Mutational analysis of a nanobody designed against a Shouchella DUF3168 domain-containing protein

Target, a DUF3168 domain-containing protein from Shouchella: MEHIDIINAIIKLIYKRTGLFVVPSGTVGDKPDYPYVSYTITSPYLAVHRGVEHEGMFSEQWECVVSLLFHVKNDALEAMGLSKAIAQYFKTQPAQQFLREHGIVWVSNDGFGNRDTFLTVSMERRHGFDVKLRTYETIQHTTASDFETIENIET

Starting nanobody (VHH): EVQLQASGGGLVQAGGSLRLSCAASGRTFRLFNDAWFRQAPGKEREFVTAILYGAGITSYTDSVKGRFTISRDNAKNTVYLEMNSLKPEDTAVYYCATVFIGDGDDPSDPSEFQYWGQGTQVTVSS

Folding the sequences together gives this model.
Amino acid sequence: MEHIDIINAIIKLIYKRTGLFVVPSGTVGDKPDYPYVSYTITSPYLAVHRGVEHEGMFSEQWECVVSLLFHVKNDALEAMGLSKAIAQYFKTQPAQQFLREHGIVWVSNDGFGNRDTFLTVSMERRHGFDVKLRTYETIQHTTASDFETIENIET
Amino acid sequence: EVQLQASGGGLVQAGGSLRLSCAASGRTFRLFNDAWFRQAPGKEREFVTAILYGAGITSYTDSVKGRFTISRDNAKNTVYLEMNSLKPEDTAVYYCATVFIGDGDDPSDPSEFQYWGQGTQVTVSS
């Protein structure tokens, strides 16, 4: 499971529910018109446990934290309401079923709050939260016996 | 409570135009997906078009693409349906509907909508 696959699943969930575009945080130039969503991967790899080694396969569950920021023009209550609605949606059975079909488990939502900044000269209002997601990964690797087998291959 | 008032229907000749309006009241935020459905006599209610909360995100049933345009004025809390090149097959009662973005999933499915207007009659004569 690559981080882009996790982000694409979040994009699809938000777009299907709201029609909102989701862009990387700090995008310059061609940002969408308000309202829109931005993301940052704030914790890209949190190991759940050591993982499991079996017959040339390493498997582990890992988590990442994605910070979602909701950008709205002029209306702080709209920004807050949007953030809350999406956070609640991720907890619903349809959203969690979609995530599981993509190999993703929702863990928690945290860090709800106003995200306005003095650096914004427009009437932009920001609200957001962090979503923690869990997935698994299996890595196939070569054993020492595989290397010896390679040396015995005839041309 | 969210209430919807549809208006602007009437009798028009084939090839003519109408503009339907759906005024909403009792919603304090712009956190809704909006749609138009229609029901011809003896038929089931069918999807016409939807406009999602996100700006510029619209969908249309195939039979109305290029002829109908949905739009929304957030300041007036009103959704519009501009209907051009009207055909006798467009004759129906037109209903507007809305759903909170946290609750609905498929904007083309009438069971996904929480609030409905009473409808406005559109009659297209040949």

The site spans a target helix and loop at Y15 to F21, a helical stretch from L77 to Y89, and nearby P35 and P94. The nanobody's CDR1 lies mainly against target L77 to L82, CDR2 covers the region around T18 and G19, and CDR3 meets K16, R17 and A85. Numbering is sequential along each chain, not by an antibody scheme, and all mutations are in the binder. Every structure and outcome described here is a computational prediction, untested by experiment.

Round 1 introduces F100Y/D103S in CDR3, and the variant is predicted to bind better. Y100 keeps the ring's contact with target A85 and adds a hydrogen bond to Q88, plausibly through its new hydroxyl. Both new residues also form backbone hydrogen bonds to target R17. Either mutation could be responsible, and the double mutant becomes the parent sequence.

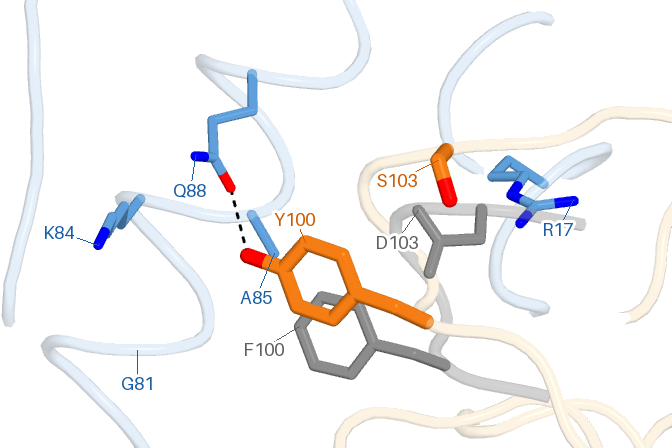
F100Y/D103S beside target R17, A85 and Q88, with old side chains gray, new ones orange and target residues blue. These views use one predicted model apiece and draw its polar contacts as dashes; some don't hold up in repeat predictions, and the text doesn't count them.

In round 2, Y100R/S103Y lowers predicted affinity. R100 gives up the contacts with target R17, A85 and Q88, while Y103 only grazes R17. Charge repulsion from R17 or crowding by the larger residue at 103 could contribute.

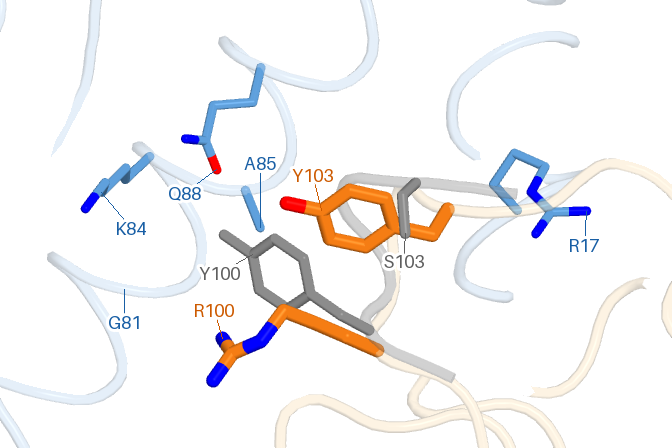
Y100R/S103Y with target R17, A85 and Q88.

Round 3 tests G104D in CDR3, which is predicted to bind far worse. The glycine only brushes target R17 and Y89, whereas aspartate makes a backbone hydrogen bond to R17 and touches P94. However, binder Y100 loses its bonds to R17 and Q88, and binder D105 leaves P94, suggesting that the added side chain distorts the loop.

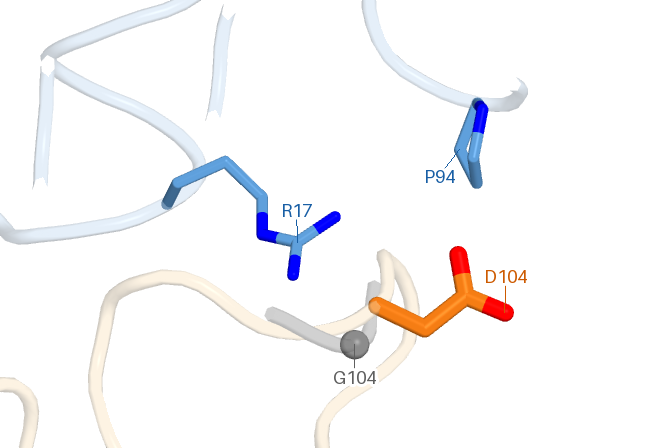
G104D with target R17 and P94.

L31G/G104S, in round 4, is a much poorer predicted binder, with no reliable placement on the target. In CDR1, L31G removes a hydrophobic side chain that rests on target G81 and L82, while G104S may restrict the CDR3 backbone. Their effects cannot be separated.

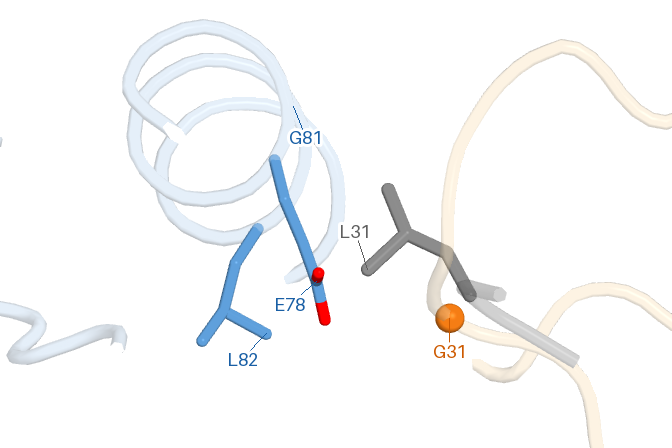
L31G overlaid on the parent pose, near target E78, G81 and L82.

Round 5 pairs N33H with S103G, and predicted affinity is far lower. In the parent sequence, N33 of CDR1 and S103 of CDR3 both hydrogen-bond with target R17. The variant's binding mode is uncertain, but a bulkier histidine or a more flexible CDR3 might disturb this network.

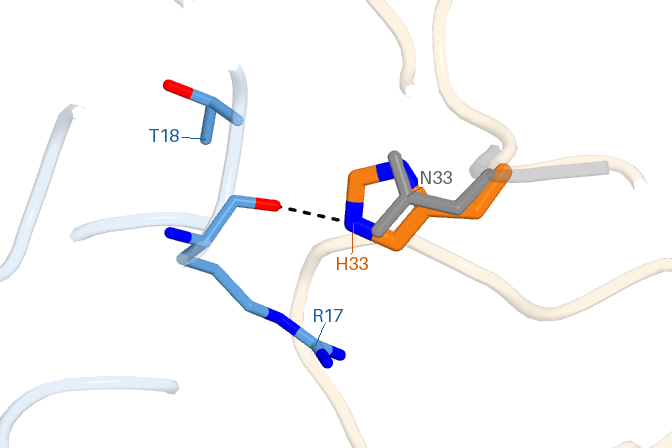
N33H beside target R17 and T18.

In round 6, I101K is predicted to destabilize the complex severely. This CDR3 isoleucine sits against target T18 and A85 while its backbone bonds to R17. The lysine variant cannot be docked with confidence, probably because it brings a positive charge into a packed spot beside that arginine.

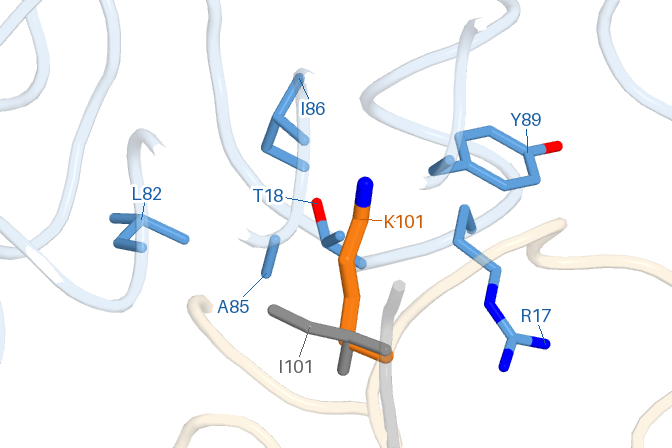
I101K overlaid on the parent pose, among target R17, T18, L82, A85 and Y89.

Round 7, Y53R/G104M, gives a far poorer predicted binder whose orientation is unresolved. Y53 of CDR2 normally lies against target L20, P35 and L82 and hydrogen-bonds to E78. Losing that ring may be costly, although methionine at 104 could also strain CDR3.

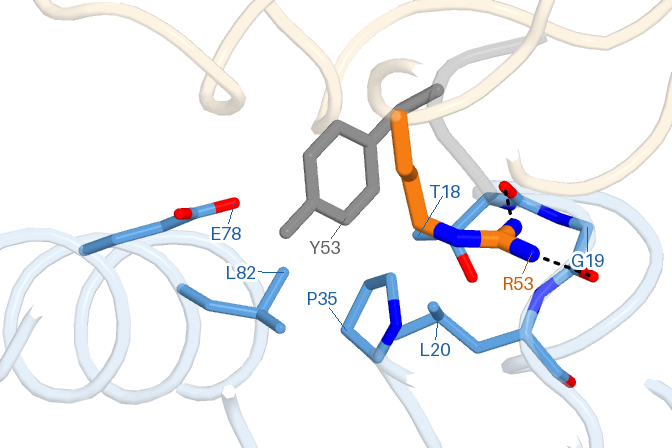
Y53R with target L20, P35, E78 and L82.

Y53K alone, in round 8, is also predicted to bind much worse, and again no dependable pose emerges. Lysine could in principle pair with target E78, but charge appears to be no substitute for an aromatic ring against L20, P35 and L82.

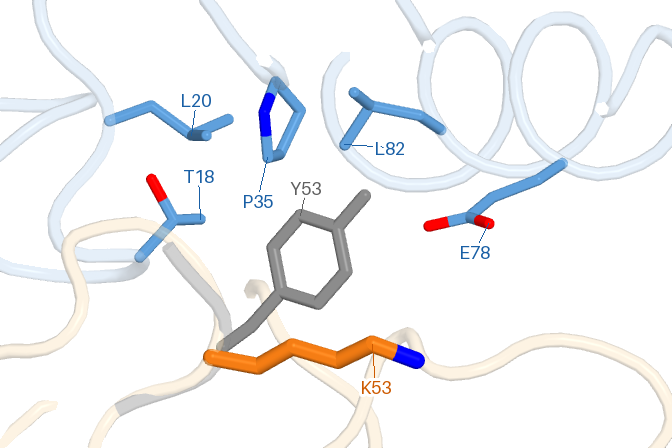
Y53K overlaid on the parent pose, near target L20, P35, E78 and L82.

Round 9 makes I57R in CDR2, and predicted affinity is higher. Arginine touches target Y15 and G19 just as isoleucine does, so the contacts do not explain the gain. Its aliphatic stem may preserve the packing while its charged tip favors solvent. I57R joins the parent sequence.

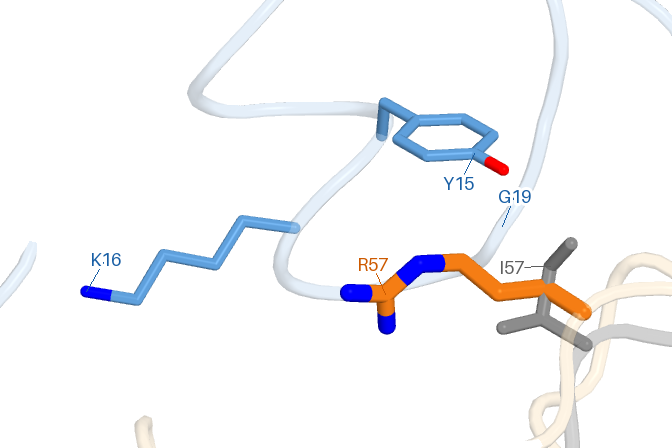
I57R beside target Y15, K16 and G19.

Round 10 applies G104D to the new parent sequence, and the variant is predicted to bind far worse. D104 gains a backbone bond to target R17, and CDR2 adds bonds to Y15, K16 and G19. These apparently fail to offset the losses, which include the bond from binder Y100 to Q88 and a main-chain bond between binder G102 and target Y89.

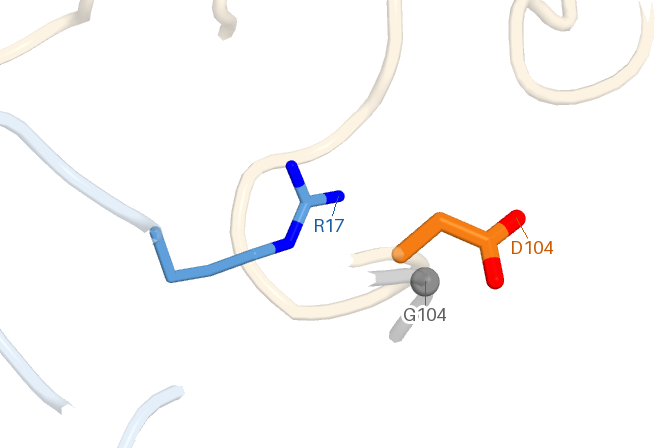
G104D next to target R17.

With D105M in round 11, predicted affinity is much lower. The CDR3 aspartate forms a salt bridge with target K16 and contacts P94, whereas methionine merely skims R17. A neutral, hydrophobic side chain seems ill suited to this basic patch.

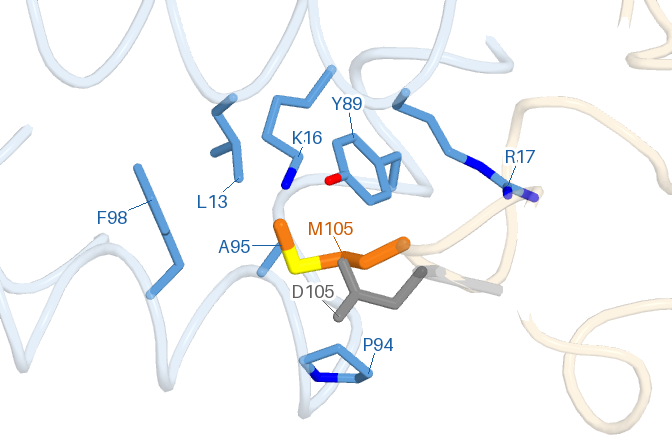
D105M with target K16, R17, Y89 and P94.

In round 12, L52G is predicted to destabilize the complex greatly, leaving no well-defined binding mode. The leucine covers target T18 and G19, where the helix gives way to a loop. Glycine removes that cover and may also loosen CDR2.

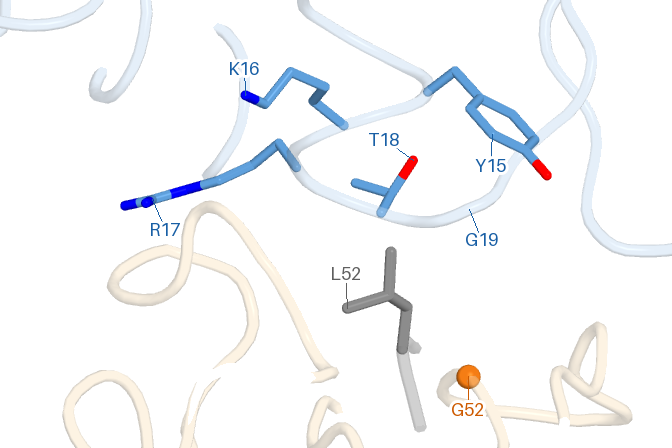
L52G near target Y15 to G19.

Round 13 combines G56N/G104D and yields a much poorer predicted binder. In CDR2, N56 reaches target F21 where glycine has no lasting contact, and binder R57 engages K16. Yet CDR3 loses its bonds to target Q88 and Y89, as in round 10, so G104D is the likely cause.

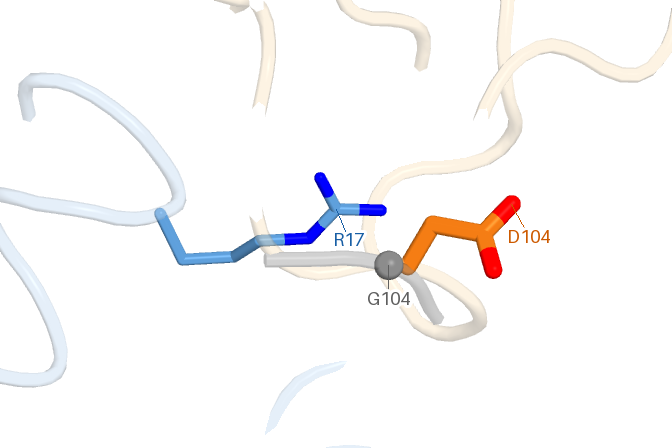
G104D alongside target R17.

R30S, in round 14, is predicted to bind far worse. The CDR1 arginine forms a salt bridge with target E78, while the short, neutral serine makes no stable contact and the nanobody docks differently. The charge pair may help to orient the binder.

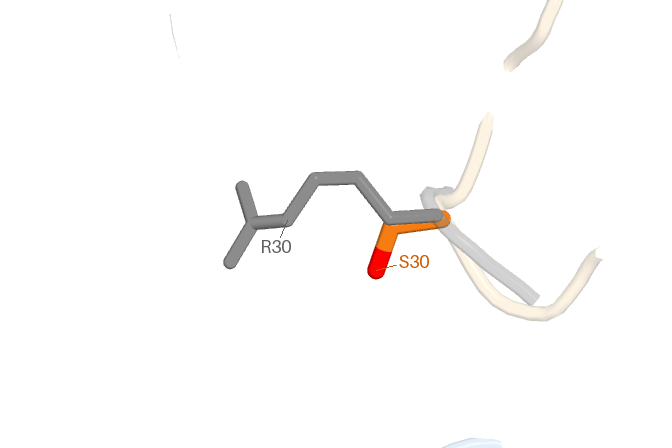
R30S, with the parent binder superimposed on the variant's pose.

Round 15 tests A55G/G56N, for which predicted affinity is far lower. Neither CDR2 position holds a persistent target contact before or after, so no lost bond at either explains the result. The pose changes, perhaps because moving the glycine alters the turn that the loop prefers.

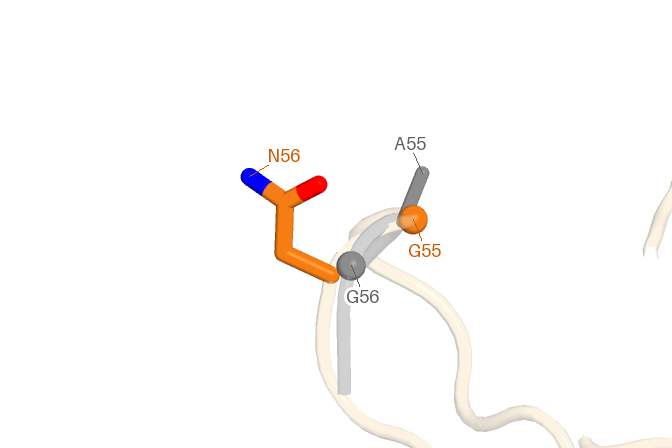
A55G/G56N, with the parent binder superimposed on the variant's pose.

In round 16, D106T gives a much poorer predicted binder. D106 only grazes target R17, and threonine makes no lasting contact. Binder G102 and D105 gain interactions with R17, but Y100 loses its bonds to R17 and Q88, and G102 its bond to Y89. The aspartate may therefore support the shape of CDR3.

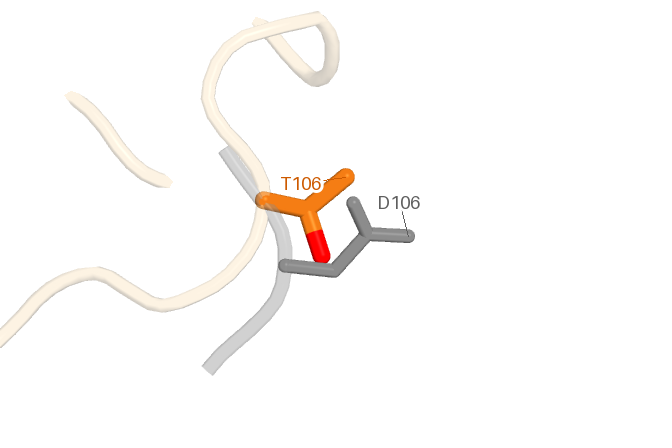
Close-up of D106T in the binder.

Round 17 introduces I101V, which is predicted to bind worse. The nanobody adopts another pose, with valine against target I11 instead of T18 and A85. Together with I101K, this suggests that the position depends on size as well as hydrophobicity.

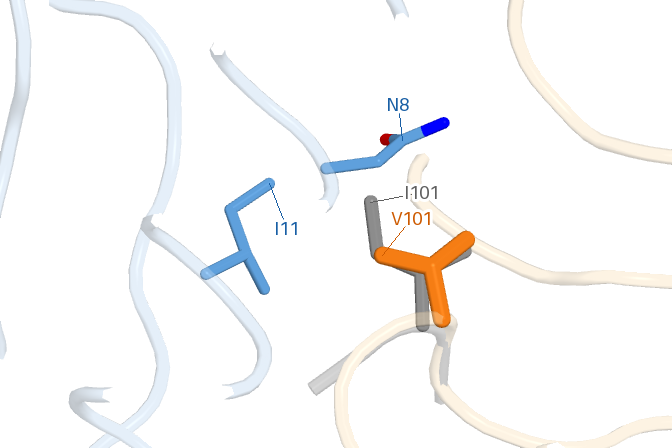
I101V near target N8 and I11, with the parent binder superimposed on the variant's pose.

In round 18, G56N/F113I is predicted to stabilize the complex greatly. Unlike glycine, N56 lies against target G19 and F21 and hydrogen-bonds to Y15 and the G19 backbone. Binder R57 shifts from G19 to K16, and binder D105 releases P94. Position 113 in CDR3 has no stable target contact with either side chain, so any effect is presumably indirect. G56N also occurs in two much poorer predicted binders, and neither mutation is tested alone, so the credit stays with the pair. Both are kept.

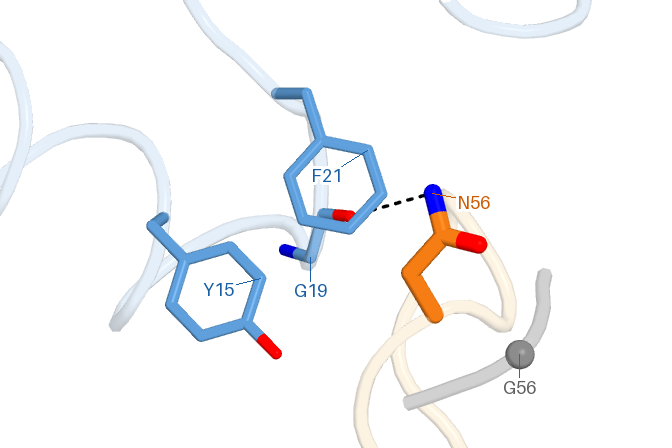
G56N with target Y15, G19 and F21.

The best design carries G56N/I57R/F100Y/D103S/F113I, has a confidently modelled interface, and is predicted to bind far better than the starting nanobody.

Final sequence: EVQLQASGGGLVQAGGSLRLSCAASGRTFRLFNDAWFRQAPGKEREFVTAILYGANRTSYTDSVKGRFTISRDNAKNTVYLEMNSLKPEDTAVYYCATVYIGSGDDPSDPSEIQYWGQGTQVTVSS

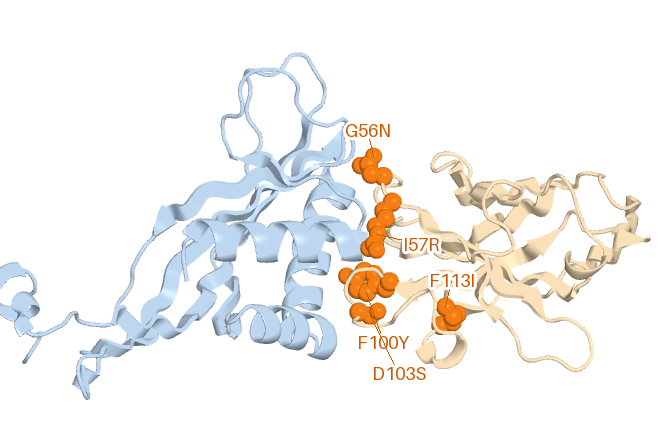
The final complex, with the target pale blue, the binder pale orange and side chains that differ from the start as orange spheres.

The predictions favor a binder that surrounds target R17 with hydrogen bonds, many involving backbone, from N33, Y100, I101, S103 and D105. Around this polar center they favor hydrophobic packing: binder F29 and L31 on the L77 to L82 helix, L52 over T18 and G19, and a full-sized isoleucine at 101 against T18 and A85. Tyrosine suits binder positions 53 and 100, where it both packs and hydrogen-bonds, to target E78 and Q88 respectively. Binder R57 and N56, the latter alongside I113, fit the Y15 to F21 edge. Arginine at 30 and aspartate at 105 are preferred to the neutral replacements tried, although their salt bridges do not appear in the final model.

The predictions disfavor positive charge at binder positions 53 and 101, and possibly 100, as well as trimming the hydrophobic side chains at 52 and 101. They also favor keeping G104 and D106, which hardly contact the target but appear to let CDR3 reach Q88 and Y89. New contacts at a mutated position can come with lower predicted affinity when the rest of that loop loses its hold.